Biochemist: How does a nanobody grip a β-strand surface where acidic, basic and greasy side chains sit side by side? That is the problem posed by this CHAP domain-containing protein from a Flavobacteriales bacterium.

The target is: MMVSSTCLPLALFFFSHAHAQDPDSTASAIPELNQRIVTFVLGHEGKKVGRGECWDLAAEALNSGGATWDGSYVFGDIVDWRKEEILPGDIVQFANVEVEFRSRNMITRERYMKHTAVVVAVAGKGLFTIAHQNVEPVGKKVAMSKLYMADVRGGKLTFYRPHE

The starting nanobody is: EVQLLESGGGLVQPGGSLRLSCAASGRPVRELIMAWFRQAPGKERELVSEIFSSIRTAYADSVKGRFTISRDNSKNTLYLQMNSLKPEDTAVYYCNARFRNNKSGVQYWGQGTLVTVSS

Structure prediction before any mutation:
Amino acid sequence: MMVSSTCLPLALFFFSHAHAQDPDSTASAIPELNQRIVTFVLGHEGKKVGRGECWDLAAEALNSGGATWDGSYVFGDIVDWRKEEILPGDIVQFANVEVEFRSRNMITRERYMKHTAVVVAVAGKGLFTIAHQNVEPVGKKVAMSKLYMADVRGGKLTFYRPHE
Amino acid sequence: EVQLLESGGGLVQPGGSLRLSCAASGRPVRELIMAWFRQAPGKERELVSEIFSSIRTAYADSVKGRFTISRDNSKNTLYLQMNSLKPEDTAVYYCNARFRNNKSGVQYWGQGTLVTVSS
Repeated sequence: MMVSSTCLPLALFFFSHAHAQDPDSTASAIPELNQRIVTFVLGHEGKKVGRGECWDLAAEALNSGGATWDGSYVFGDIVDWRKEEILPGDIVQFANVEVEFRSRNMITRERYMKHTAVVVAVAGKGLFTIAHQNVEPVGKKVAMSKLYMADVRGGKLTFYRPHE
Repeated sequence: EVQLLESGGGLVQPGGSLRLSCAASGRPVRELIMAWFRQAPGKERELVSEIFSSIRTAYADSVKGRFTISRDNSKNTLYLQMNSLKPEDTAVYYCNARFRNNKSGVQYWGQGTLVTVSS
């Protein structure tokens, strides 16, 4: 007689409707291609991918995941983040983007002329963690940053959903 | 060691402009996190602006939109462009530098340059 019988019934009572971050719900909502891309970029944190350029990280993640894309700057299907959910594994392209946010009693400003990143986590609408390369101080190694759409003051961000 | 020498302070009327310079030696400025602090008479030293990298800078609320921090790696020099100056900007301005990693907390300071904004 297994002692686990009393634990199993309780463990199977997931109240997914109350948790936006339920692992089962999240796993079923994220395409396998996106999952392979996230696995690639997380596995390379702190390492150089390709030439160490921001584009190289996205390109190698897409290729290693088996994505079909133009090999340039059309990384997949465009996703309007205001109307659709952005997912881990989506690619984001920056064009003349200025970000401004408050940190303690200071206002921080960041500017990205042309930049490519991979979304690795989504904490809510417009609340992203991205992986990228060629950003000081880390330089030509994969690093993580926060990207909050409410902090964007100008420029264009385009999100792409990879596809096979 | 890192040595810092400020210049460019002076007397200016309200609405005027000044550019402060901080010549650094001992280490390349691109390896440092650099900042401007100021201390007005009778007040505590306060952070004015900080430059973390070529793309990331920070400003106190009181100077945002009027002051611009920058650096020239080839001249190993930090700058503070101050526009639309106000009497409350009157202070001794100090250049500050520290290393990027979080080790000792060691900081380097210049001797300061006086800025007076007065009609």

Structural biologist: All the structures and binding effects here are model predictions, not experimental findings. Numbering runs sequentially along each chain, without an antibody scheme. The binder's CDR2 lies along a target strand, with I55, T57 and Y59 making backbone hydrogen bonds to the target's R111, R109 and I107. Binder R56, D61 and K64 form salt bridges with target E110, R102 and E100, respectively.

Biochemist: With that as the incumbent, is R56F/Y59L predicted to be a stronger binder?

Structural biologist: No, a much weaker one. In CDR2, R56 packs against the target's T108 and E110 and pairs with the E110 carboxylate, which phenylalanine cannot do. The variant has no reliable pose, so the fate of the backbone bond at 59 is unknown.

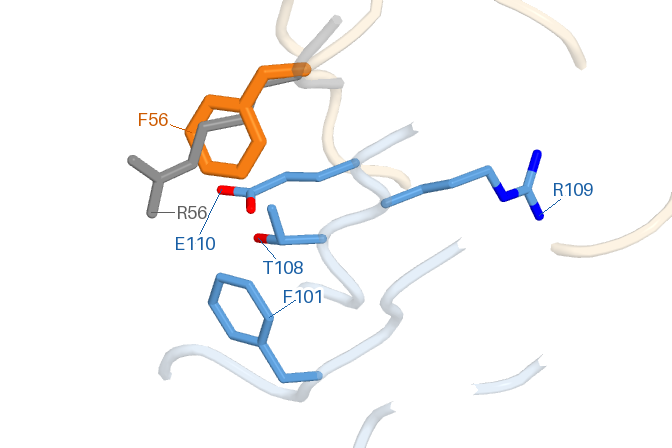
R56F laid onto the earlier pose, with the old side chain gray, the new one orange, and target T108, R109 and E110 blue. Here and below, any dashes link polar atoms that lie close in one sampled model; the discussion ignores those that don't recur across predictions.

Biochemist: Is R56F/R100W a better binder than the incumbent?

Structural biologist: No, it is predicted to be far poorer, with no dependable placement. The binder's R100, in CDR3, has no steady contact to lose, so suspicion falls on R56, though the bulky tryptophan may contribute.

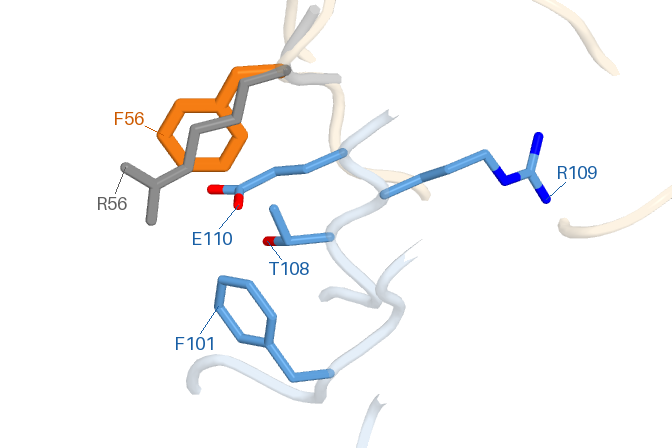
R56F laid onto the earlier pose, near target T108 and E110.

Biochemist: Should S54P/R56H count as a gain of binding?

Structural biologist: No, it is a large predicted loss, and the pose is uncertain. Histidine is shorter than arginine and mostly uncharged, a poor partner for target E110. Binder S54 has no steady contact, but proline could distort CDR2.

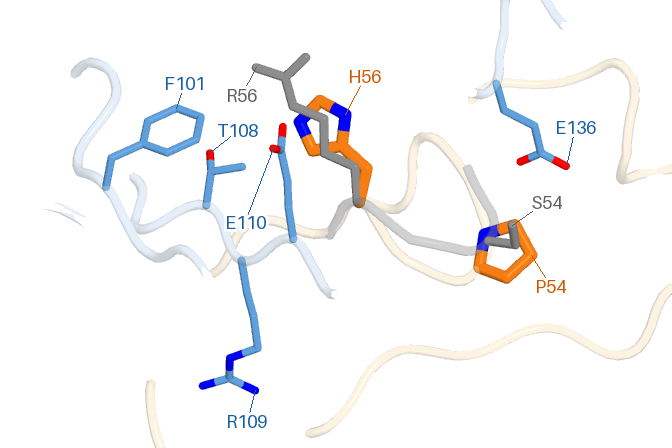
S54P/R56H laid onto the earlier pose, near target E110 and E136.

Biochemist: True or false: I55L/R100Y weakens binding.

Structural biologist: True, in the prediction. L55 keeps the backbone bond to target R111 but packs against that residue instead of Y112. Binder Y100 only grazes target E136, and packing on target T108 passes from R56 to A58. Isoleucine's β-branched shape may suit this strand better.

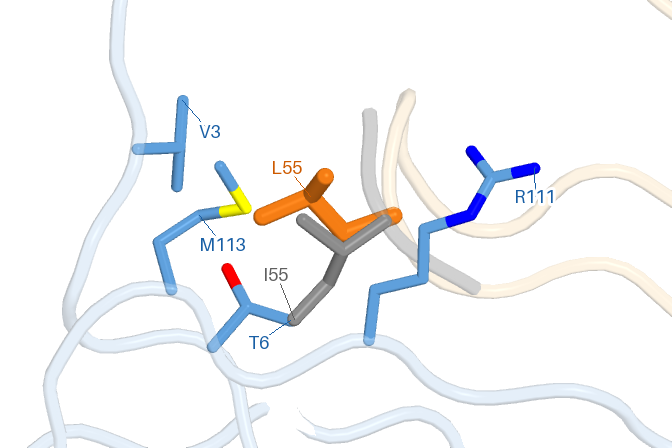
I55L near target R111 and M113, with the old binder laid onto the new pose.

Biochemist: Does R56E/A58D gain or lose affinity?

Structural biologist: It loses a great deal of predicted affinity, and no convincing pose emerges. Glutamate puts a negative charge opposite target E110, while aspartate puts another where A58 touches the greasy target M106. Either could be costly.

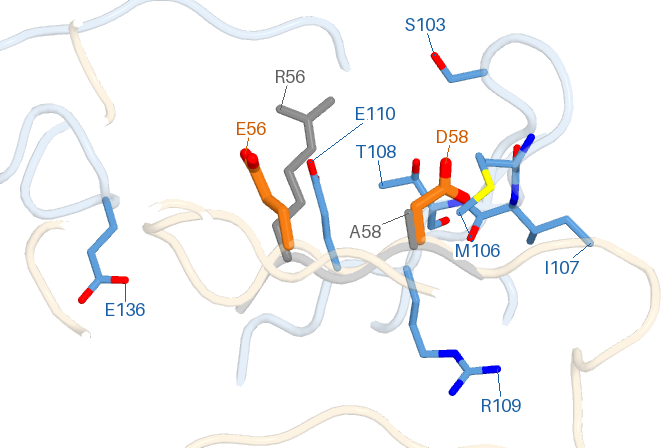
R56E/A58D laid onto the earlier pose, near target M106, T108 and E110.

Biochemist: What is the effect of S53R/T57P?

Structural biologist: Negative, strongly so in the model, which finds no settled pose. T57 pairs with the backbone of target R109, and proline lacks the amide hydrogen used in strand pairing. Arginine might also crowd the spot where little S53 meets target E136.

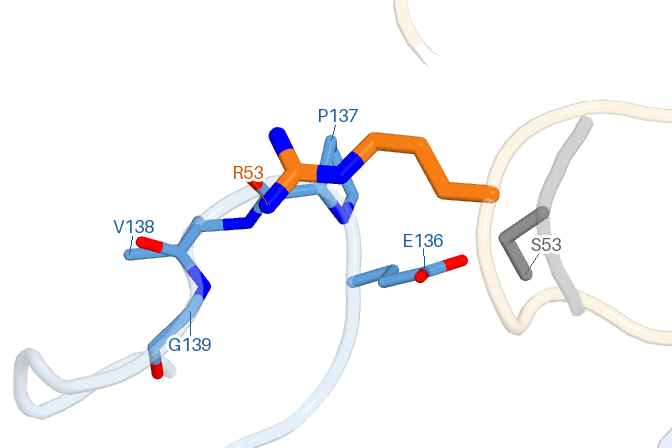
S53R laid onto the earlier pose, near target E136 and P137.

Biochemist: Does S54D/R56I bind more strongly?

Structural biologist: No, it is predicted to be weaker. I56 still touches target E110, but the salt bridge and T108 packing are gone. D54 merely brushes target R111, and the pose shifts. Hydrophobic contact apparently cannot replace the charge pair, although the aspartate may share the blame.

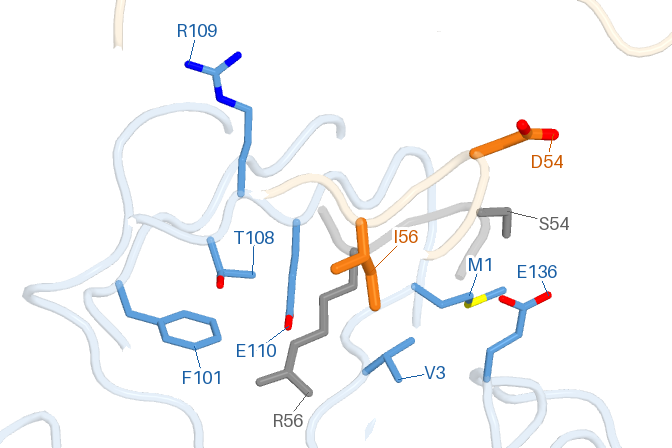
S54D/R56I with target T108, E110 and E136.

Biochemist: How does Y59I/R100Y compare with the incumbent?

Structural biologist: It is the better binder in the model, and becomes the incumbent. I59 keeps the backbone bond to target I107, and CDR3's Y100 now packs on target P137, a favorable pairing of aromatic and proline rings. Framework D61 gains packing and a backbone bond with target N105, while A58 leaves target M106. Either change could be responsible.

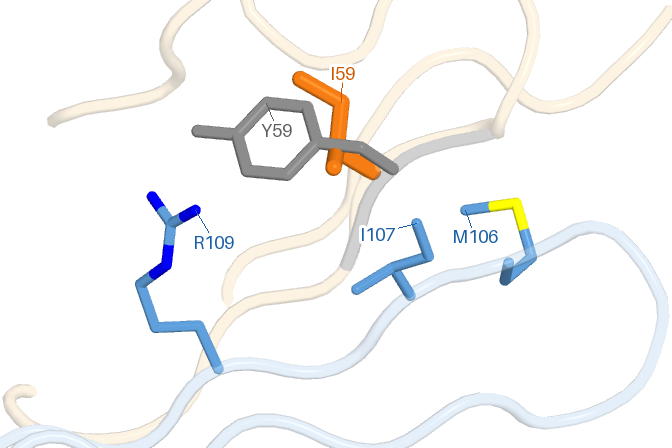
Y59I with target M106, I107 and R109.

Biochemist: Is S54Y/I55V a gain-of-binding variant?

Structural biologist: No, it is predicted to lose binding. In the new incumbent, S54 hydrogen-bonds to target E136, which tyrosine hardly reaches in a useful way. V55 keeps its bond and packing with target R111 but loses Y112 and V135, probably because it is a carbon shorter.

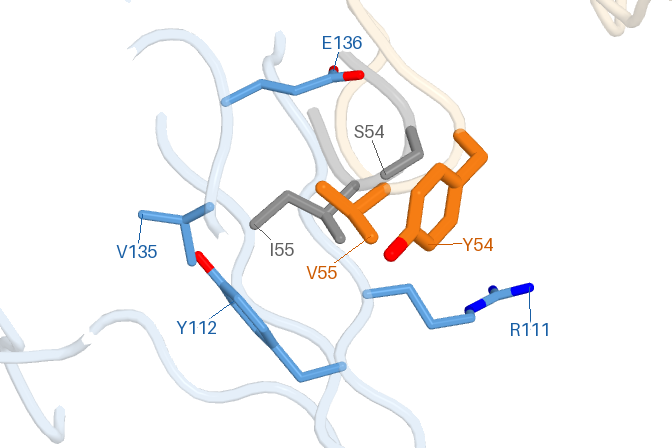
S54Y/I55V with target R111, Y112, V135 and E136.

Biochemist: True or false: F52Y/S53N makes a weaker binder.

Structural biologist: False, it is predicted to be stronger, and both changes carry forward. In CDR2, F52 has no steady contact, whereas Y52 packs on target P137. N53 keeps serine's packing on target E136 and adds a hydrogen bond to its backbone, plausibly through the amide's longer reach. Binder I55 also trades packing on target R111 for E110.

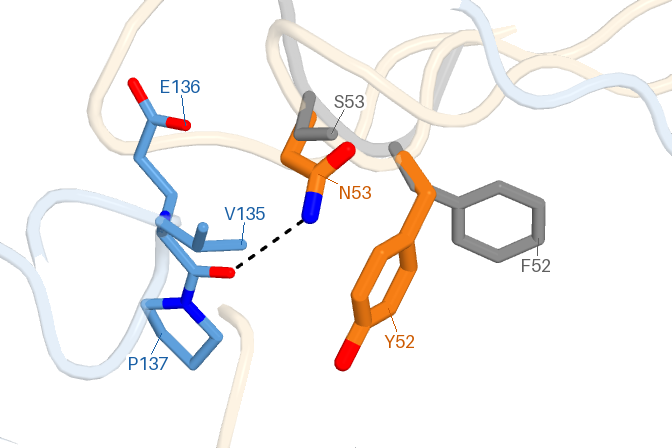
F52Y/S53N with target V135, E136 and P137.

Biochemist: Does affinity rise or fall with R56F/I59V?

Structural biologist: It falls sharply in the prediction. F56 touches target E110 without the salt bridge or the T108 contact, while V59 keeps its backbone bond. Binder K64 is no longer close to the like-charged target R109, but that does not compensate. The missing arginine is the likeliest cause.

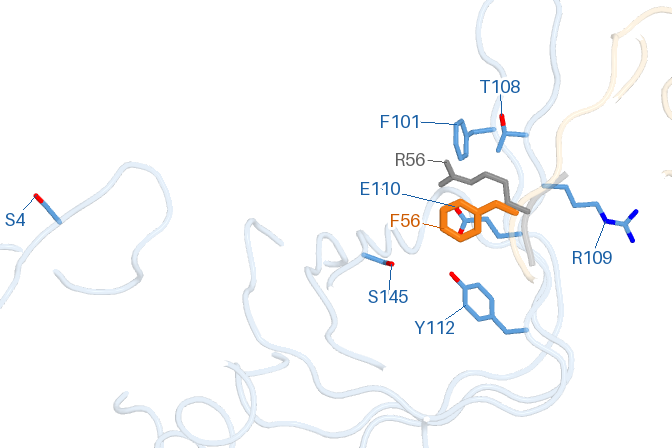
R56F with target T108, R109 and E110.

Biochemist: What effect does N102S/S104D have?

Structural biologist: Neutral, by the model. Neither of these binder CDR3 positions has a steady target contact before or after, so the added charge has no evident partner. The incumbent stays.

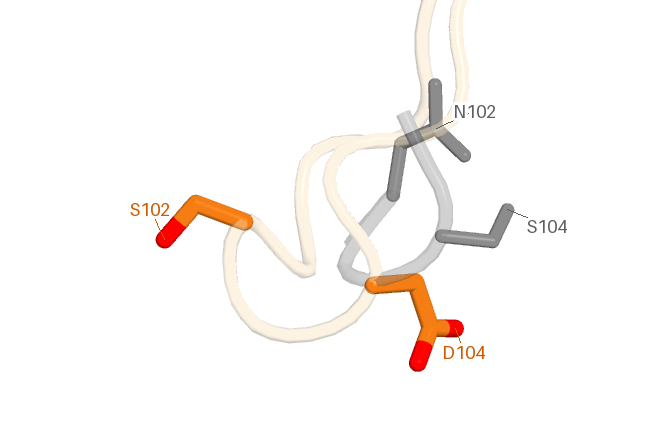
N102S/S104D, with no target residue close enough to draw.

Biochemist: Is F99P/V106I a stronger binder?

Structural biologist: No, it is expected to bind about as well. Both CDR3 positions stay off the interface, which may be why even a proline is tolerated.

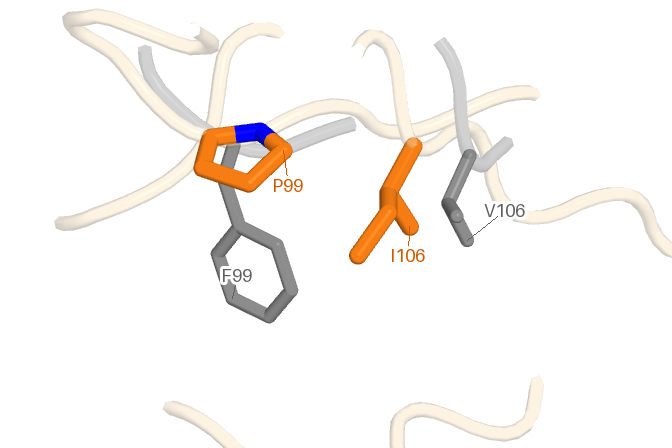
F99P/V106I, with no target residue near enough to show.

Biochemist: Is S54G/I59R better than the incumbent?

Structural biologist: No, it is far poorer in the prediction, with no trustworthy pose. Glycine removes the hydroxyl that S54 offers target E136 and may loosen CDR2. Arginine at 59 brings positive charge near target R109, where repulsion is possible.

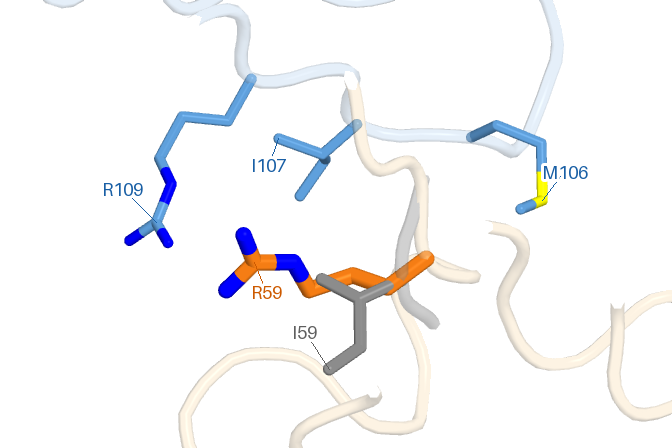
I59R with target M106, I107 and R109.

Biochemist: Should K103R/V106I be considered a gain?

Structural biologist: No, predicted binding is neutral. These conservative CDR3 changes preserve charge and hydrophobicity, and neither old nor new residues engage the target steadily.

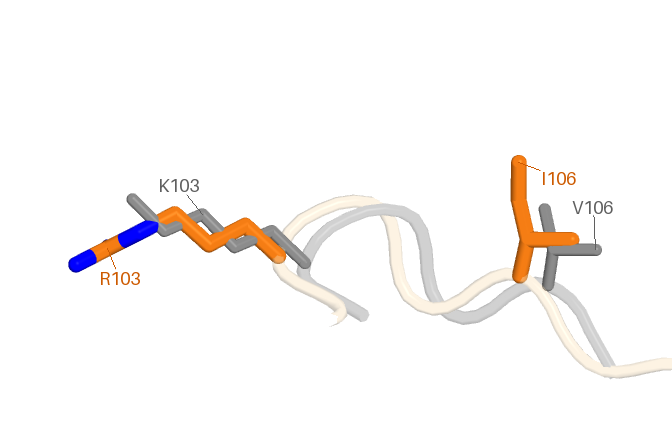
K103R/V106I, with no target residue in drawing range.

Biochemist: True or false: N102S/K103R weakens binding.

Structural biologist: False; computed binding barely shifts. Both binder positions remain without a lasting contact, consistent with this part of CDR3 contributing little.

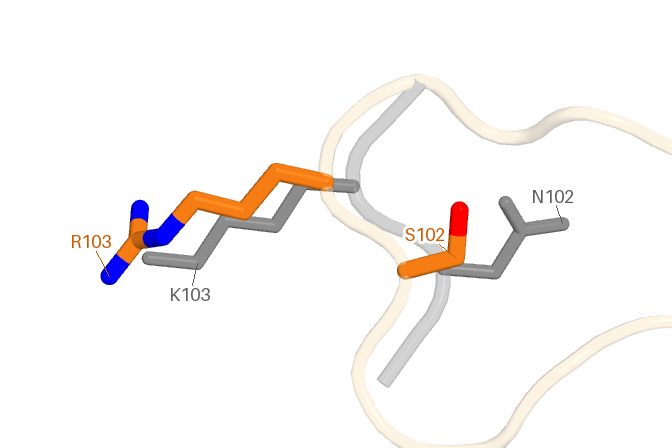
N102S/K103R, with no target residue close enough to appear.

Biochemist: Does I59L/Y100N gain or lose affinity?

Structural biologist: It loses predicted affinity. L59 keeps the backbone bond to target I107, but N100 gives up the ring packing on target P137 and only skims E136. Binder N53 and S54 also lose their hydrogen bonds to E136, so Y100 may help hold that loop against CDR2.

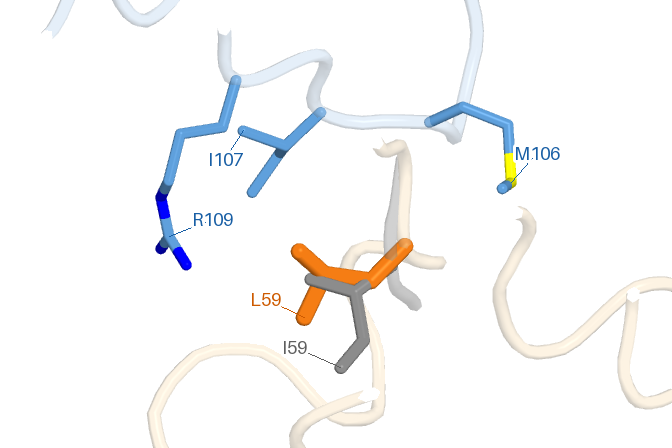
I59L with target M106, I107 and R109.

Biochemist: And the effect of N53S/I59Y?

Structural biologist: Negative, as modelled. Restoring these starting residues costs the bond from 53 to the target's E136 backbone, and D61's contacts with target N105. Binder A58 gains packing on target M106 and T108, and I55 moves from target E110 back to R111. Since Y52 and Y100 remain, N53, I59 or both appear to matter in their own right.

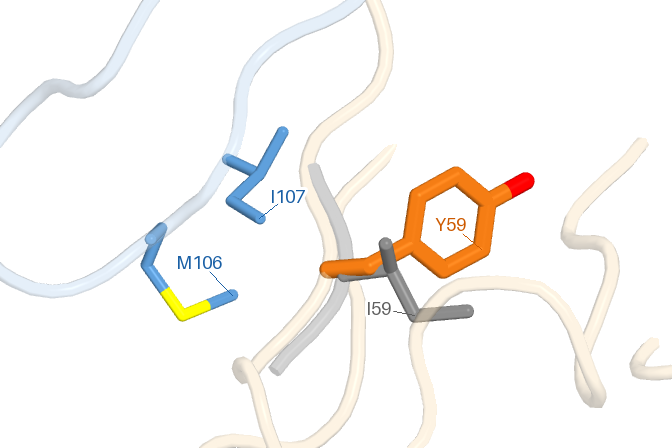
I59Y with target M106 and I107.

Biochemist: Which design is best overall?

Structural biologist: The one carrying F52Y/S53N/Y59I/R100Y. It is predicted to bind far better than the start, with moderate confidence in its interface.

Its sequence is: EVQLLESGGGLVQPGGSLRLSCAASGRPVRELIMAWFRQAPGKERELVSEIYNSIRTAIADSVKGRFTISRDNSKNTLYLQMNSLKPEDTAVYYCNARFYNNKSGVQYWGQGTLVTVSS

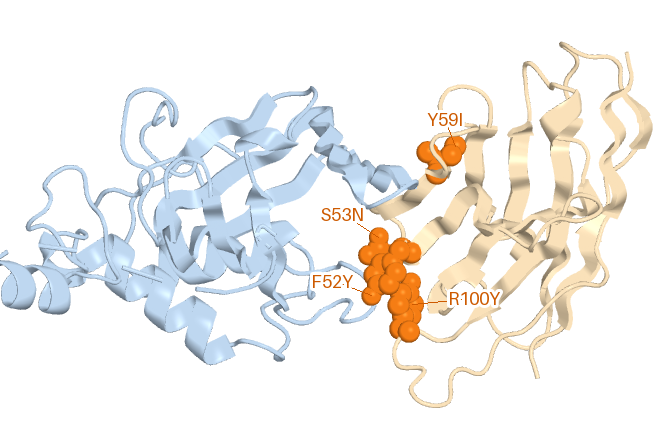
The final complex, with the target pale blue, the binder pale orange, and side chains that differ from the start as orange spheres.

Biochemist: So what does this target want from a binder?

Structural biologist: The predictions favor an intact CDR2 strand, paired through binder positions 55, 57 and 59 with target R111, R109 and I107. They favor isoleucine at 55, against target Y112 and V135, isoleucine at 59, and arginine at 56 for target E110. Every design lacking that arginine fares worse, though each has a second change.

At the target's E136–P137 loop, they favor tyrosines at binder 52 and 100 against the proline, and small hydrogen-bonding residues, N53 and S54, at the glutamate, which also pairs with CDR1's R30. Framework D61 and K64 supply salt bridges to target R102 and E100, and L47 covers target M106, though these positions go untested.

The predictions argue against proline or glycine in this stretch of CDR2, acids at 56 or 58, arginine at 53 or 59, and bulk at 54, all judged from paired changes. Changes at binder 99, 102 to 104 and 106 offer little either way.